# Reading a minibinder interface, mutation by mutation

The target is a multi-ubiquitin domain-containing protein from Alphaproteobacteria, possibly just one domain of it: MGEGLHVFVNRRRFDGAHGILPRMTGESLAALLGVPADNAVVEIATEAGDWREIGMSDIVDLQTGMQVLVTRQFVMGGRGDREAAR

The starting design is a 93-residue minibinder: ETVRFKTNREAFDYMRDAVRKGEKLKPDARVFVGKDGKPITITAPAGVFVAVRSEDGADIYVYPPSDTPTEYEVDPEETDTTYNIYVYPAAPQ

In silico complex, binder last:
Amino acid sequence: MGEGLHVFVNRRRFDGAHGILPRMTGESLAALLGVPADNAVVEIATEAGDWREIGMSDIVDLQTGMQVLVTRQFVMGGRGDREAAR
Amino acid sequence: ETVRFKTNREAFDYMRDAVRKGEKLKPDARVFVGKDGKPITITAPAGVFVAVRSEDGADIYVYPPSDTPTEYEVDPEETDTTYNIYVYPAAPQ
């Protein structure tokens, strides 16, 4: 019964049409935003307002209104090697 | 009251935390990335952190300050979306 279920991923609404199911792995949640498992950080907002990280193989029981955050792992963008023209 | 950073990690965490809490940060520039995924070129003055974040918040790049104006080339991971560019001064010391 996933059709009425919706969650917010990076504050965007996702439902069954996007592939939301009542039980999803961290990897499957990351895939909603196209982030591969080896580069994803998935977090879920708790009732207290804190965020809890979910492992890629961990299963989350989703409920309507849950907030999920998906980001790529921290990557140093590094300094650009080219100087800007003045 | 200006937001300032000492490290790339601080800047990255600030960008991510804003997504967590739904804070709408005002970007200094916006760039649309089409289906071809062309790199984003950013020219930044010396002494600033540059943060680049996809509209959905999942793709975040941060560049530390340089002693000279610097050109960055960002290879976006998302397409058909806007990337927002934010510029912040470095904290003293």

The site includes the target's strand residues E43, W51 and L69 to R72, helical L33, and loops around N10 and F74. The binder meets it mainly with helix 1, strand 4 and the loop leading into that strand.

All structures and binding effects here are computed predictions, not experimental findings. Each round is compared with the reference, the best design so far.

## Round 1: R20Q and G57Y

What happens when binder helix 1 loses an arginine and a loop glycine becomes tyrosine?

Result: The predicted effect is strongly negative. In the reference, R20 forms a salt bridge with target E43 and lies against W51 and L69, while G57 grazes target N10, V70 and T71. The variant cannot be placed reliably. Lost charge, added bulk or both could be responsible.

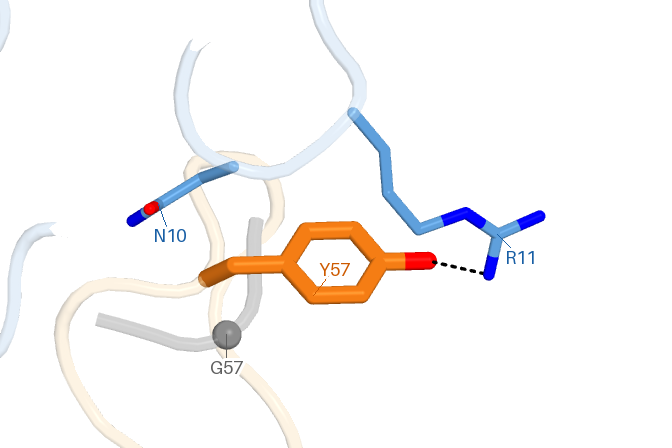
G57Y beside target N10 and R11, with the old side chain gray, the new one orange and target residues blue. In every panel, a dashed line is a polar contact in that particular model; some don't hold up in repeat predictions, and the text doesn't count them.

## Round 2: G57S

How does serine fare at the same loop position?

Result: Its predicted effect is negative, and the binding mode becomes uncertain. Even a small side chain may crowd the target here, or the loop may need backbone angles that glycine adopts most easily.

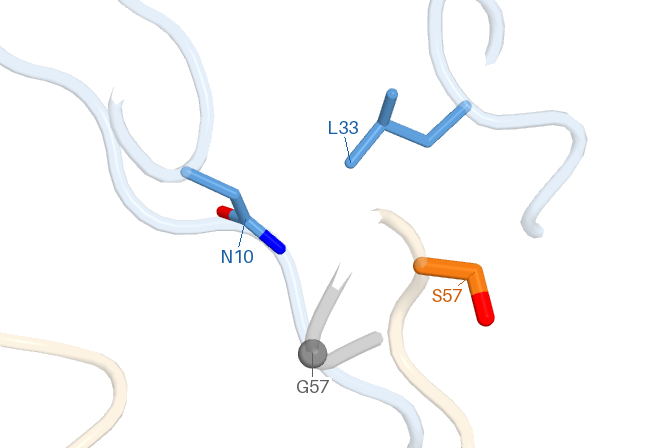
G57S near target N10 and L33, with the variant overlaid on the earlier design's pose.

## Round 3: F32Y

Does an added hydroxyl on binder strand 1 matter?

Result: It does: the predicted effect is positive, and Y32 joins the reference. Neither ring makes lasting contact with the target, so contacts at this position do not explain the gain.

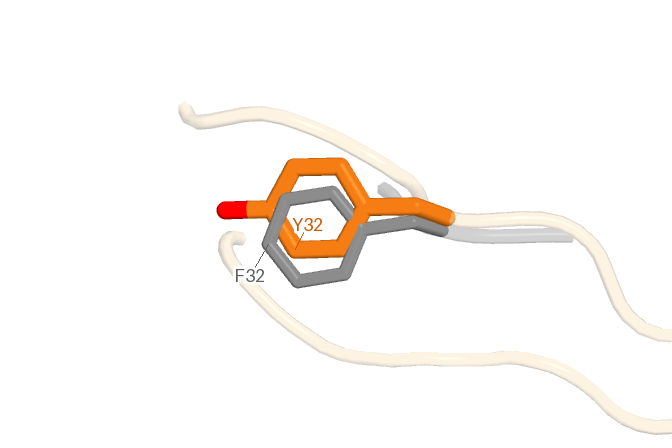
F32Y, with no target residue close enough to be drawn.

## Round 4: A58L

What does leucine do in the loop before binder strand 4?

Result: It has a large negative predicted effect. A58 shares a backbone-to-backbone hydrogen bond with target R72, whereas the leucine variant finds no dependable placement. Such a bond holds the chains close, probably leaving little room for a larger side chain.

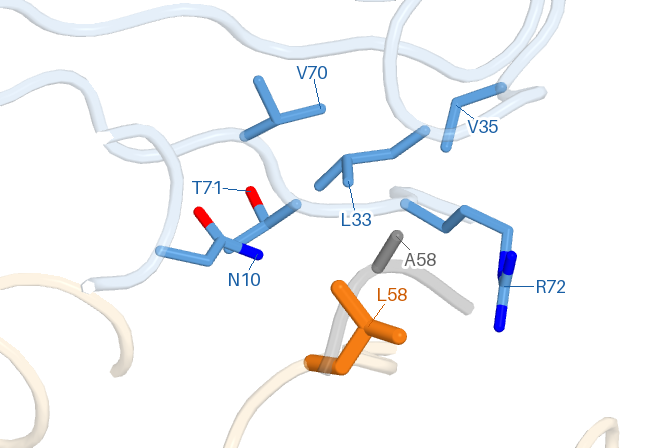
A58L among target N10, L33, V35, V70, T71 and R72.

## Round 5: A58T

And threonine, which is smaller and more polar than leucine?

Result: Again the predicted effect is strongly negative. T58 keeps the backbone bond to target R72 and touches L33, and binder E78 gains a salt bridge with R72. However, binder V19 loses contact with target N10. The branched side chain may disturb the surrounding fit despite these added contacts.

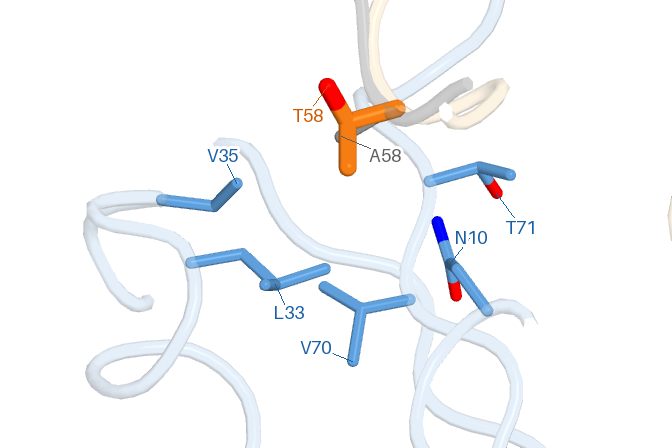
A58T among target N10, L33, V35, V70 and T71.

## Round 6: F12K and K21D

What if binder helix 1 trades a ring for lysine, and a lysine for aspartate?

Result: The pair's predicted effect is negative. F12 rests against target F74; K12 instead hydrogen-bonds to the target's Q73 backbone and touches V75. Residue 21 only brushes target R11 either way.

The binder moves, and its R16 gains bonds to target E43 and T71, but its R9 leaves target F74 and its E77 loses a salt bridge with target R72. Lost aromatic packing is a plausible cost, though it is not isolated.

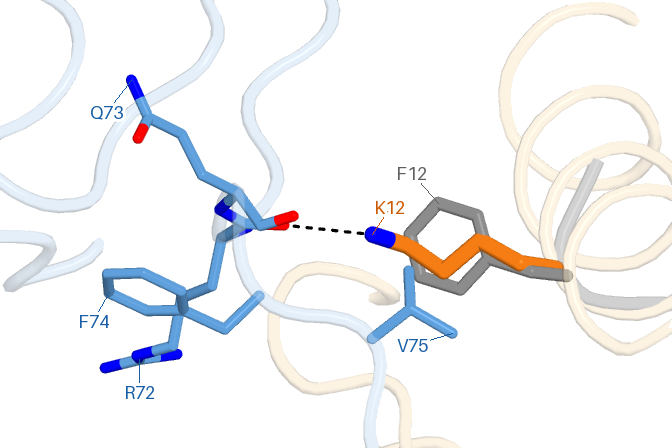
F12K beside target R72, Q73, F74 and V75.

## Round 7: Y63H and E77D

How do smaller side chains fare on binder strand 4 and in a later loop?

Result: Together they have a negative predicted effect. Y63 lies against target G77 and G78, while H63 merely grazes target D81. Binder E77 bridges to target R72 and R79 in this reference, but the shorter D77 keeps only R72. Reduced reach at either position could explain the loss.

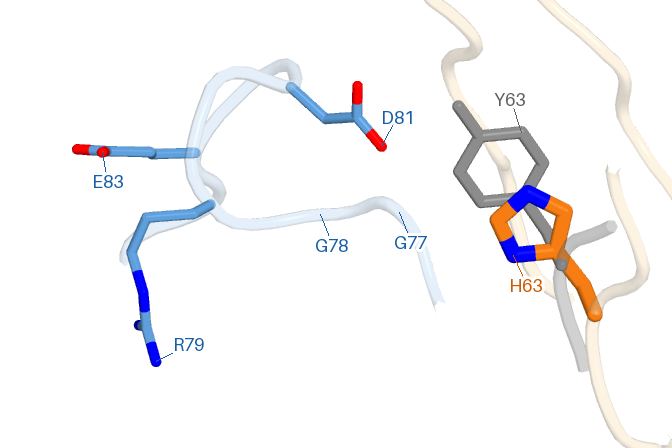
Y63H near target G77, G78, R79 and D81.

## Round 8: F12R and A58T

What happens when arginine on binder helix 1 accompanies the loop threonine?

Result: The predicted effect is large and negative. Binder residue 12 exchanges its packing against target F74 for a hydrogen bond to the R72 backbone. T58 keeps its own backbone bond and adds a hydrogen bond to target N10.

The binder repositions: its R9 leaves target F74, its Y61 meets target V75, and its E78 replaces E77 in bridging to target R72. A58T is already costly alone, so the arginine's share is unclear.

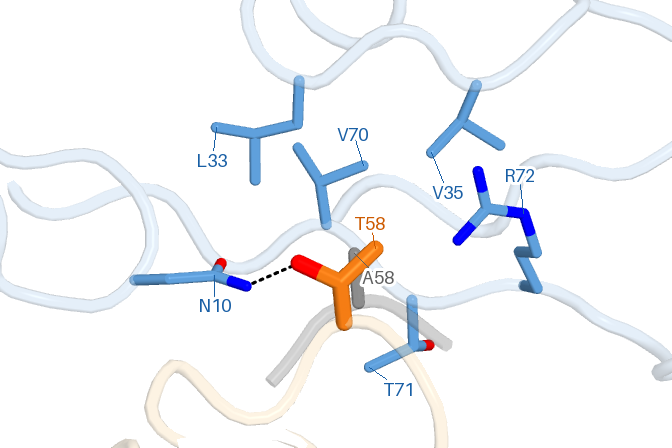
A58T among target N10, L33, V35, V70, T71 and R72.

## Round 9: A58I and E77G

What of isoleucine in one binder loop and glycine in another?

Result: For this pair the predicted effect is sharply negative, and no convincing complex emerges. Glycine cannot make E77's salt bridges to target R72 and R79, and isoleucine adds bulk beside the backbone bond to R72. Crowding would fit the other position 58 variants, but either mutation could contribute.

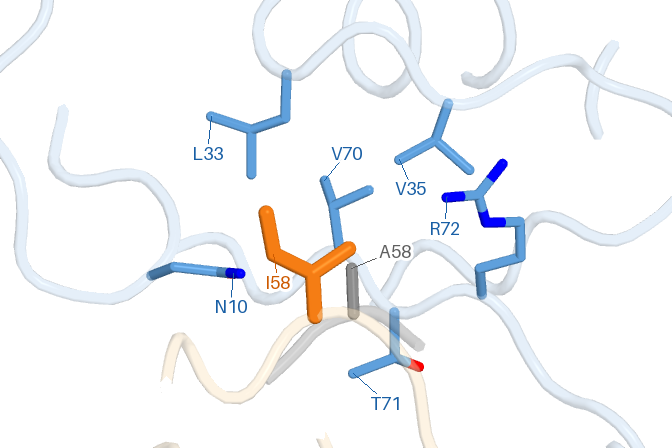
A58I among target N10, L33, V35, V70, T71 and R72.

## Round 10: F12G and R20E

How does binder helix 1 respond to a glycine and a charge reversal?

Result: A strongly negative predicted effect follows, with the binder's position unresolved. Glycine removes the ring that meets target F74 and tends to destabilize helices. Glutamate puts an acid where R20 pairs with target E43, which could turn attraction into repulsion.

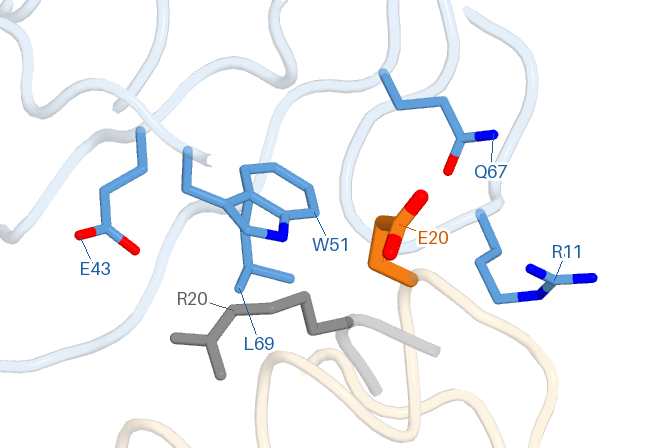
R20E near target R11, E43, W51 and L69.

## Round 11: E73D and E78K

What about shortening an acid on binder strand 5 and reversing a loop charge?

Result: The predicted effect is positive, and both mutations enter the reference. Binder residue 73 stays peripheral, skimming target R79 instead of G80. Binder E78 has no persistent partner, but K78 hydrogen-bonds to the backbone of target L33. That bond may help offset the lysine's closeness to positively charged target R72 and the loss of binder E77's salt bridge to it.

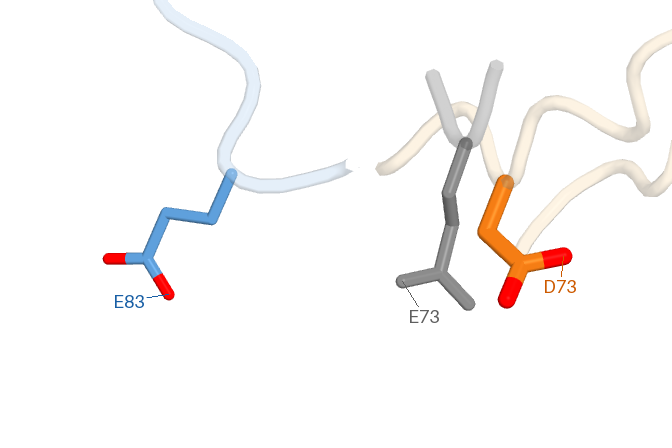
E73D near target E83.

## Round 12: K78Q

Can glutamine stand in for the binder's new lysine?

Result: Here the predicted effect is strongly negative. Q78 relieves the like-charge pairing with target R72, but loses the L33 backbone bond and finds no regular partner. This single mutation shows that K78 matters in the modelled reference, probably because its long side chain can deliver an amino group to that carbonyl.

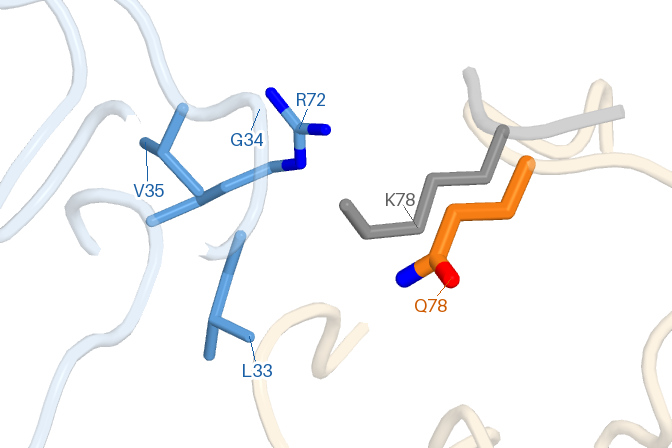
K78Q near target L33, G34, V35 and R72.

## Round 13: A58T and Y63V

How does the loop threonine fare alongside valine on binder strand 4?

Result: The combination has a large negative predicted effect. A58 touches target L33 in this reference; T58 keeps only the R72 backbone bond. V63 reaches target M76, where Y63 currently has no stable contact.

The binder settles differently. Its F12 gains target V75 and its R16 gains target E43 and Q73, while its V19, R20 and D56 lose their links to target N10 and R11. As in round 5, threonine may be unsettling this edge.

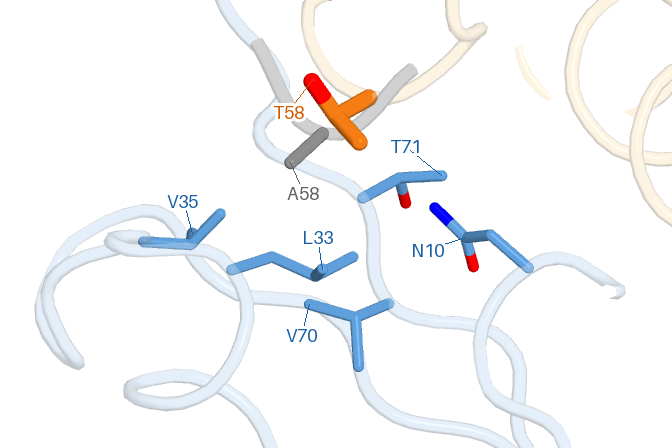
A58T among target N10, L33, V35, V70 and T71.

## Round 14: R16E and D56Q

What if binder helix 1 gains an acid while a loop loses one?

Result: The predicted effect is heavily negative, leaving no trustworthy binding arrangement. In the reference, R16 lies across target L69 and T71, and D56 makes a backbone hydrogen bond with target N10. E16 may be repelled by nearby target E43, and Q56 may reshape the loop; their effects cannot be separated.

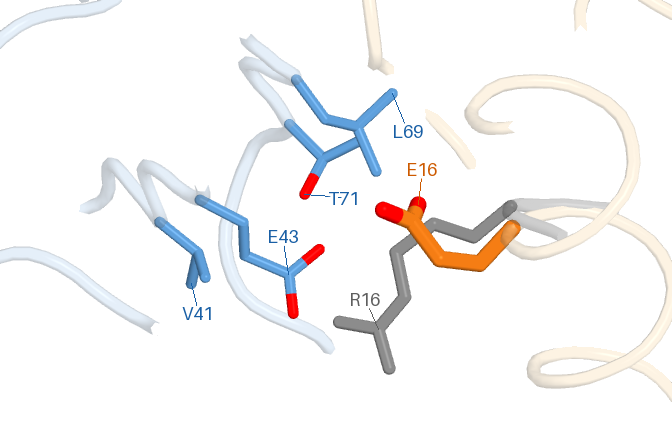
R16E near target V41, E43, L69 and T71, with the variant overlaid on the earlier design's pose.

## Round 15: R16Q

Does binder position 16 need its charge?

Result: The predicted effect is about neutral, and the reference stays unchanged. The binder shifts, but Q16 keeps the packing against target L69 and T71 and adds a hydrogen bond to T71. A neutral polar side chain of sufficient length seems adequate here.

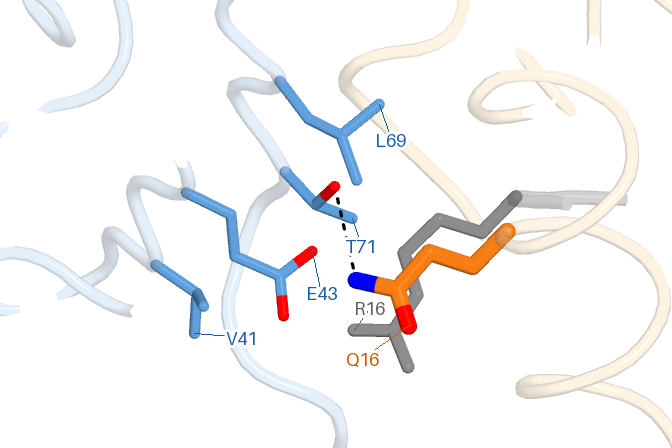
R16Q near target V41, E43, L69 and T71.

## Round 16: R20Q and Y72W

What does glutamine on binder helix 1 do alongside tryptophan on strand 5?

Result: Their predicted effect is strongly negative. Q20 retains the backbone bond with target R11 and the packing against W51 and L69, but loses the E43 salt bridge. Binder residue 72 remains marginal, brushing target D81 instead of R79. The missing bridge is the likelier cause, although tryptophan could also disturb the fold.

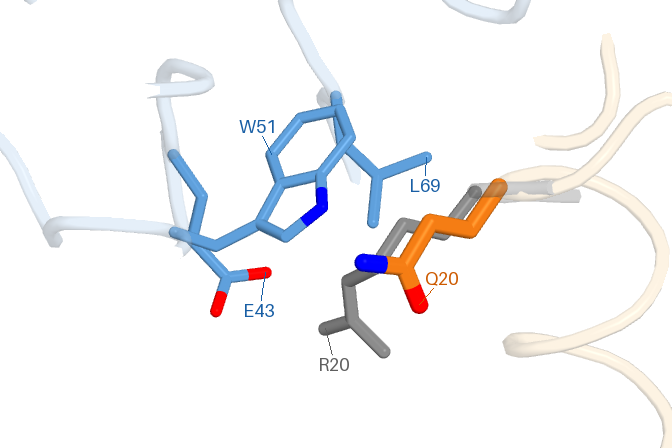
R20Q beside target E43, W51 and L69.

## Round 17: R16K and K21M

How do lysine and methionine fare at these positions on binder helix 1?

Result: The predicted effect is positive, making this the new reference. K16 preserves the packing against target L69 and T71, and adds a salt bridge to E43 and a hydrogen bond to T71. M21 makes a backbone hydrogen bond with target R11, which K21 only grazes. Removing a positive charge near that arginine may also help, but neither mutation is tested alone.

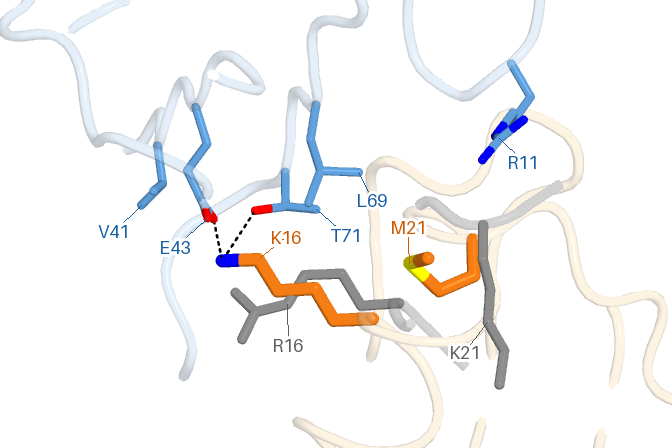
R16K and K21M near target R11, V41, E43, L69 and T71.

## Round 18: D56F and E71K

What comes of replacing acids in a binder loop and on strand 5?

Result: The predicted effect is large and negative, and the docking becomes unreliable. D56 has its backbone bond with target N10, while binder E71 lightly touches target R86. A bulky ring may distort the loop, and lysine may repel that arginine.

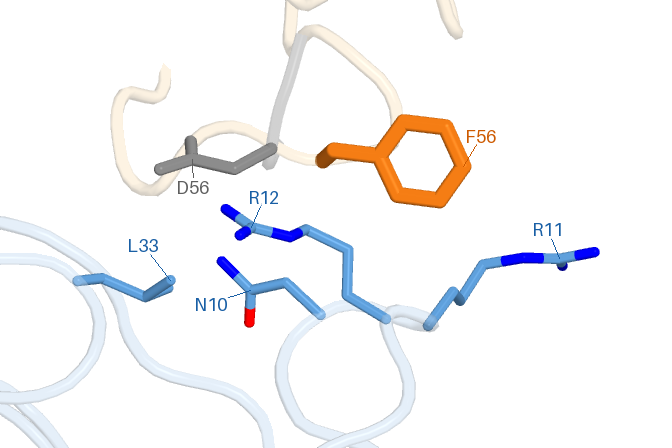
D56F near target N10, R11, R12 and L33.

## Round 19: R20L and G22E

What about leucine on binder helix 1 and glutamate in the loop just beyond?

Result: This pair's predicted effect is strongly negative, with no well-defined complex. Leucine could in principle cover target W51 and L69, but cannot replace R20's salt bridge to E43. G22 only skims target R11, though replacing it may strain the turn out of the helix.

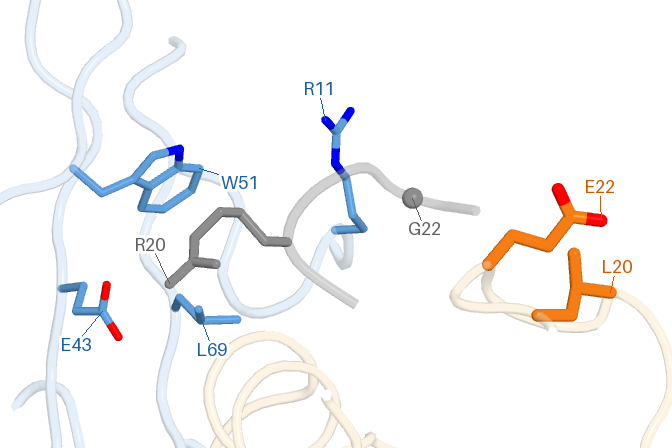
R20L and G22E near target R11, E43, W51 and L69, with the variant overlaid on the earlier design's pose.

## The final design

The best design comes from round 17 and carries R16K, K21M, F32Y, E73D and E78K. Its predicted binding is far better than the starting design's, and its interface is modelled with confidence.

Its sequence is: ETVRFKTNREAFDYMKDAVRMGEKLKPDARVYVGKDGKPITITAPAGVFVAVRSEDGADIYVYPPSDTPTEYDVDPEKTDTTYNIYVYPAAPQ

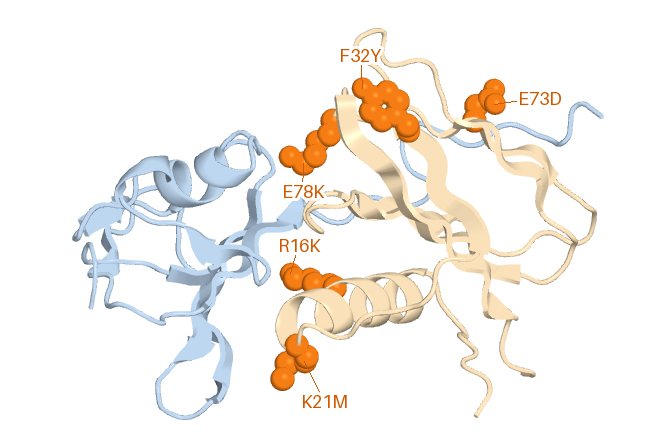
The final complex, with the target pale blue, the binder pale orange and side chains that differ from the start as orange spheres.

## What this target wants from a binder

On binder helix 1, the predictions favor long, basic side chains that cover target W51, L69 and T71 while reaching E43: arginine at 20 and lysine at 16, where glutamine is also tolerated in place of arginine. They favor keeping F12 against target F74, supported by binder N8 and R9. Positions 12 and 20 are only ever mutated with others, so their individual importance is inferred.

In the loop before strand 4, the predictions favor staying small, with G57 and A58 where the binder's backbone meets target R72. The best design also keeps D56 beside target N10, D59 paired with target R72, and V62 bonded to the target's G77 backbone. Binder position 78 favors a lysine that reaches the target's L33 backbone, even with a like charge nearby. Y32 helps for reasons the contacts leave open, while M21 and D73 arrive only as members of favorable pairs.

The predictions argue against larger side chains at binder 57 or 58, against giving up the charge at 20 or 78, and, less directly, against acids facing target E43. Several variants gain hydrogen bonds or salt bridges and still fare worse, so each new contact should be weighed against the fit it displaces.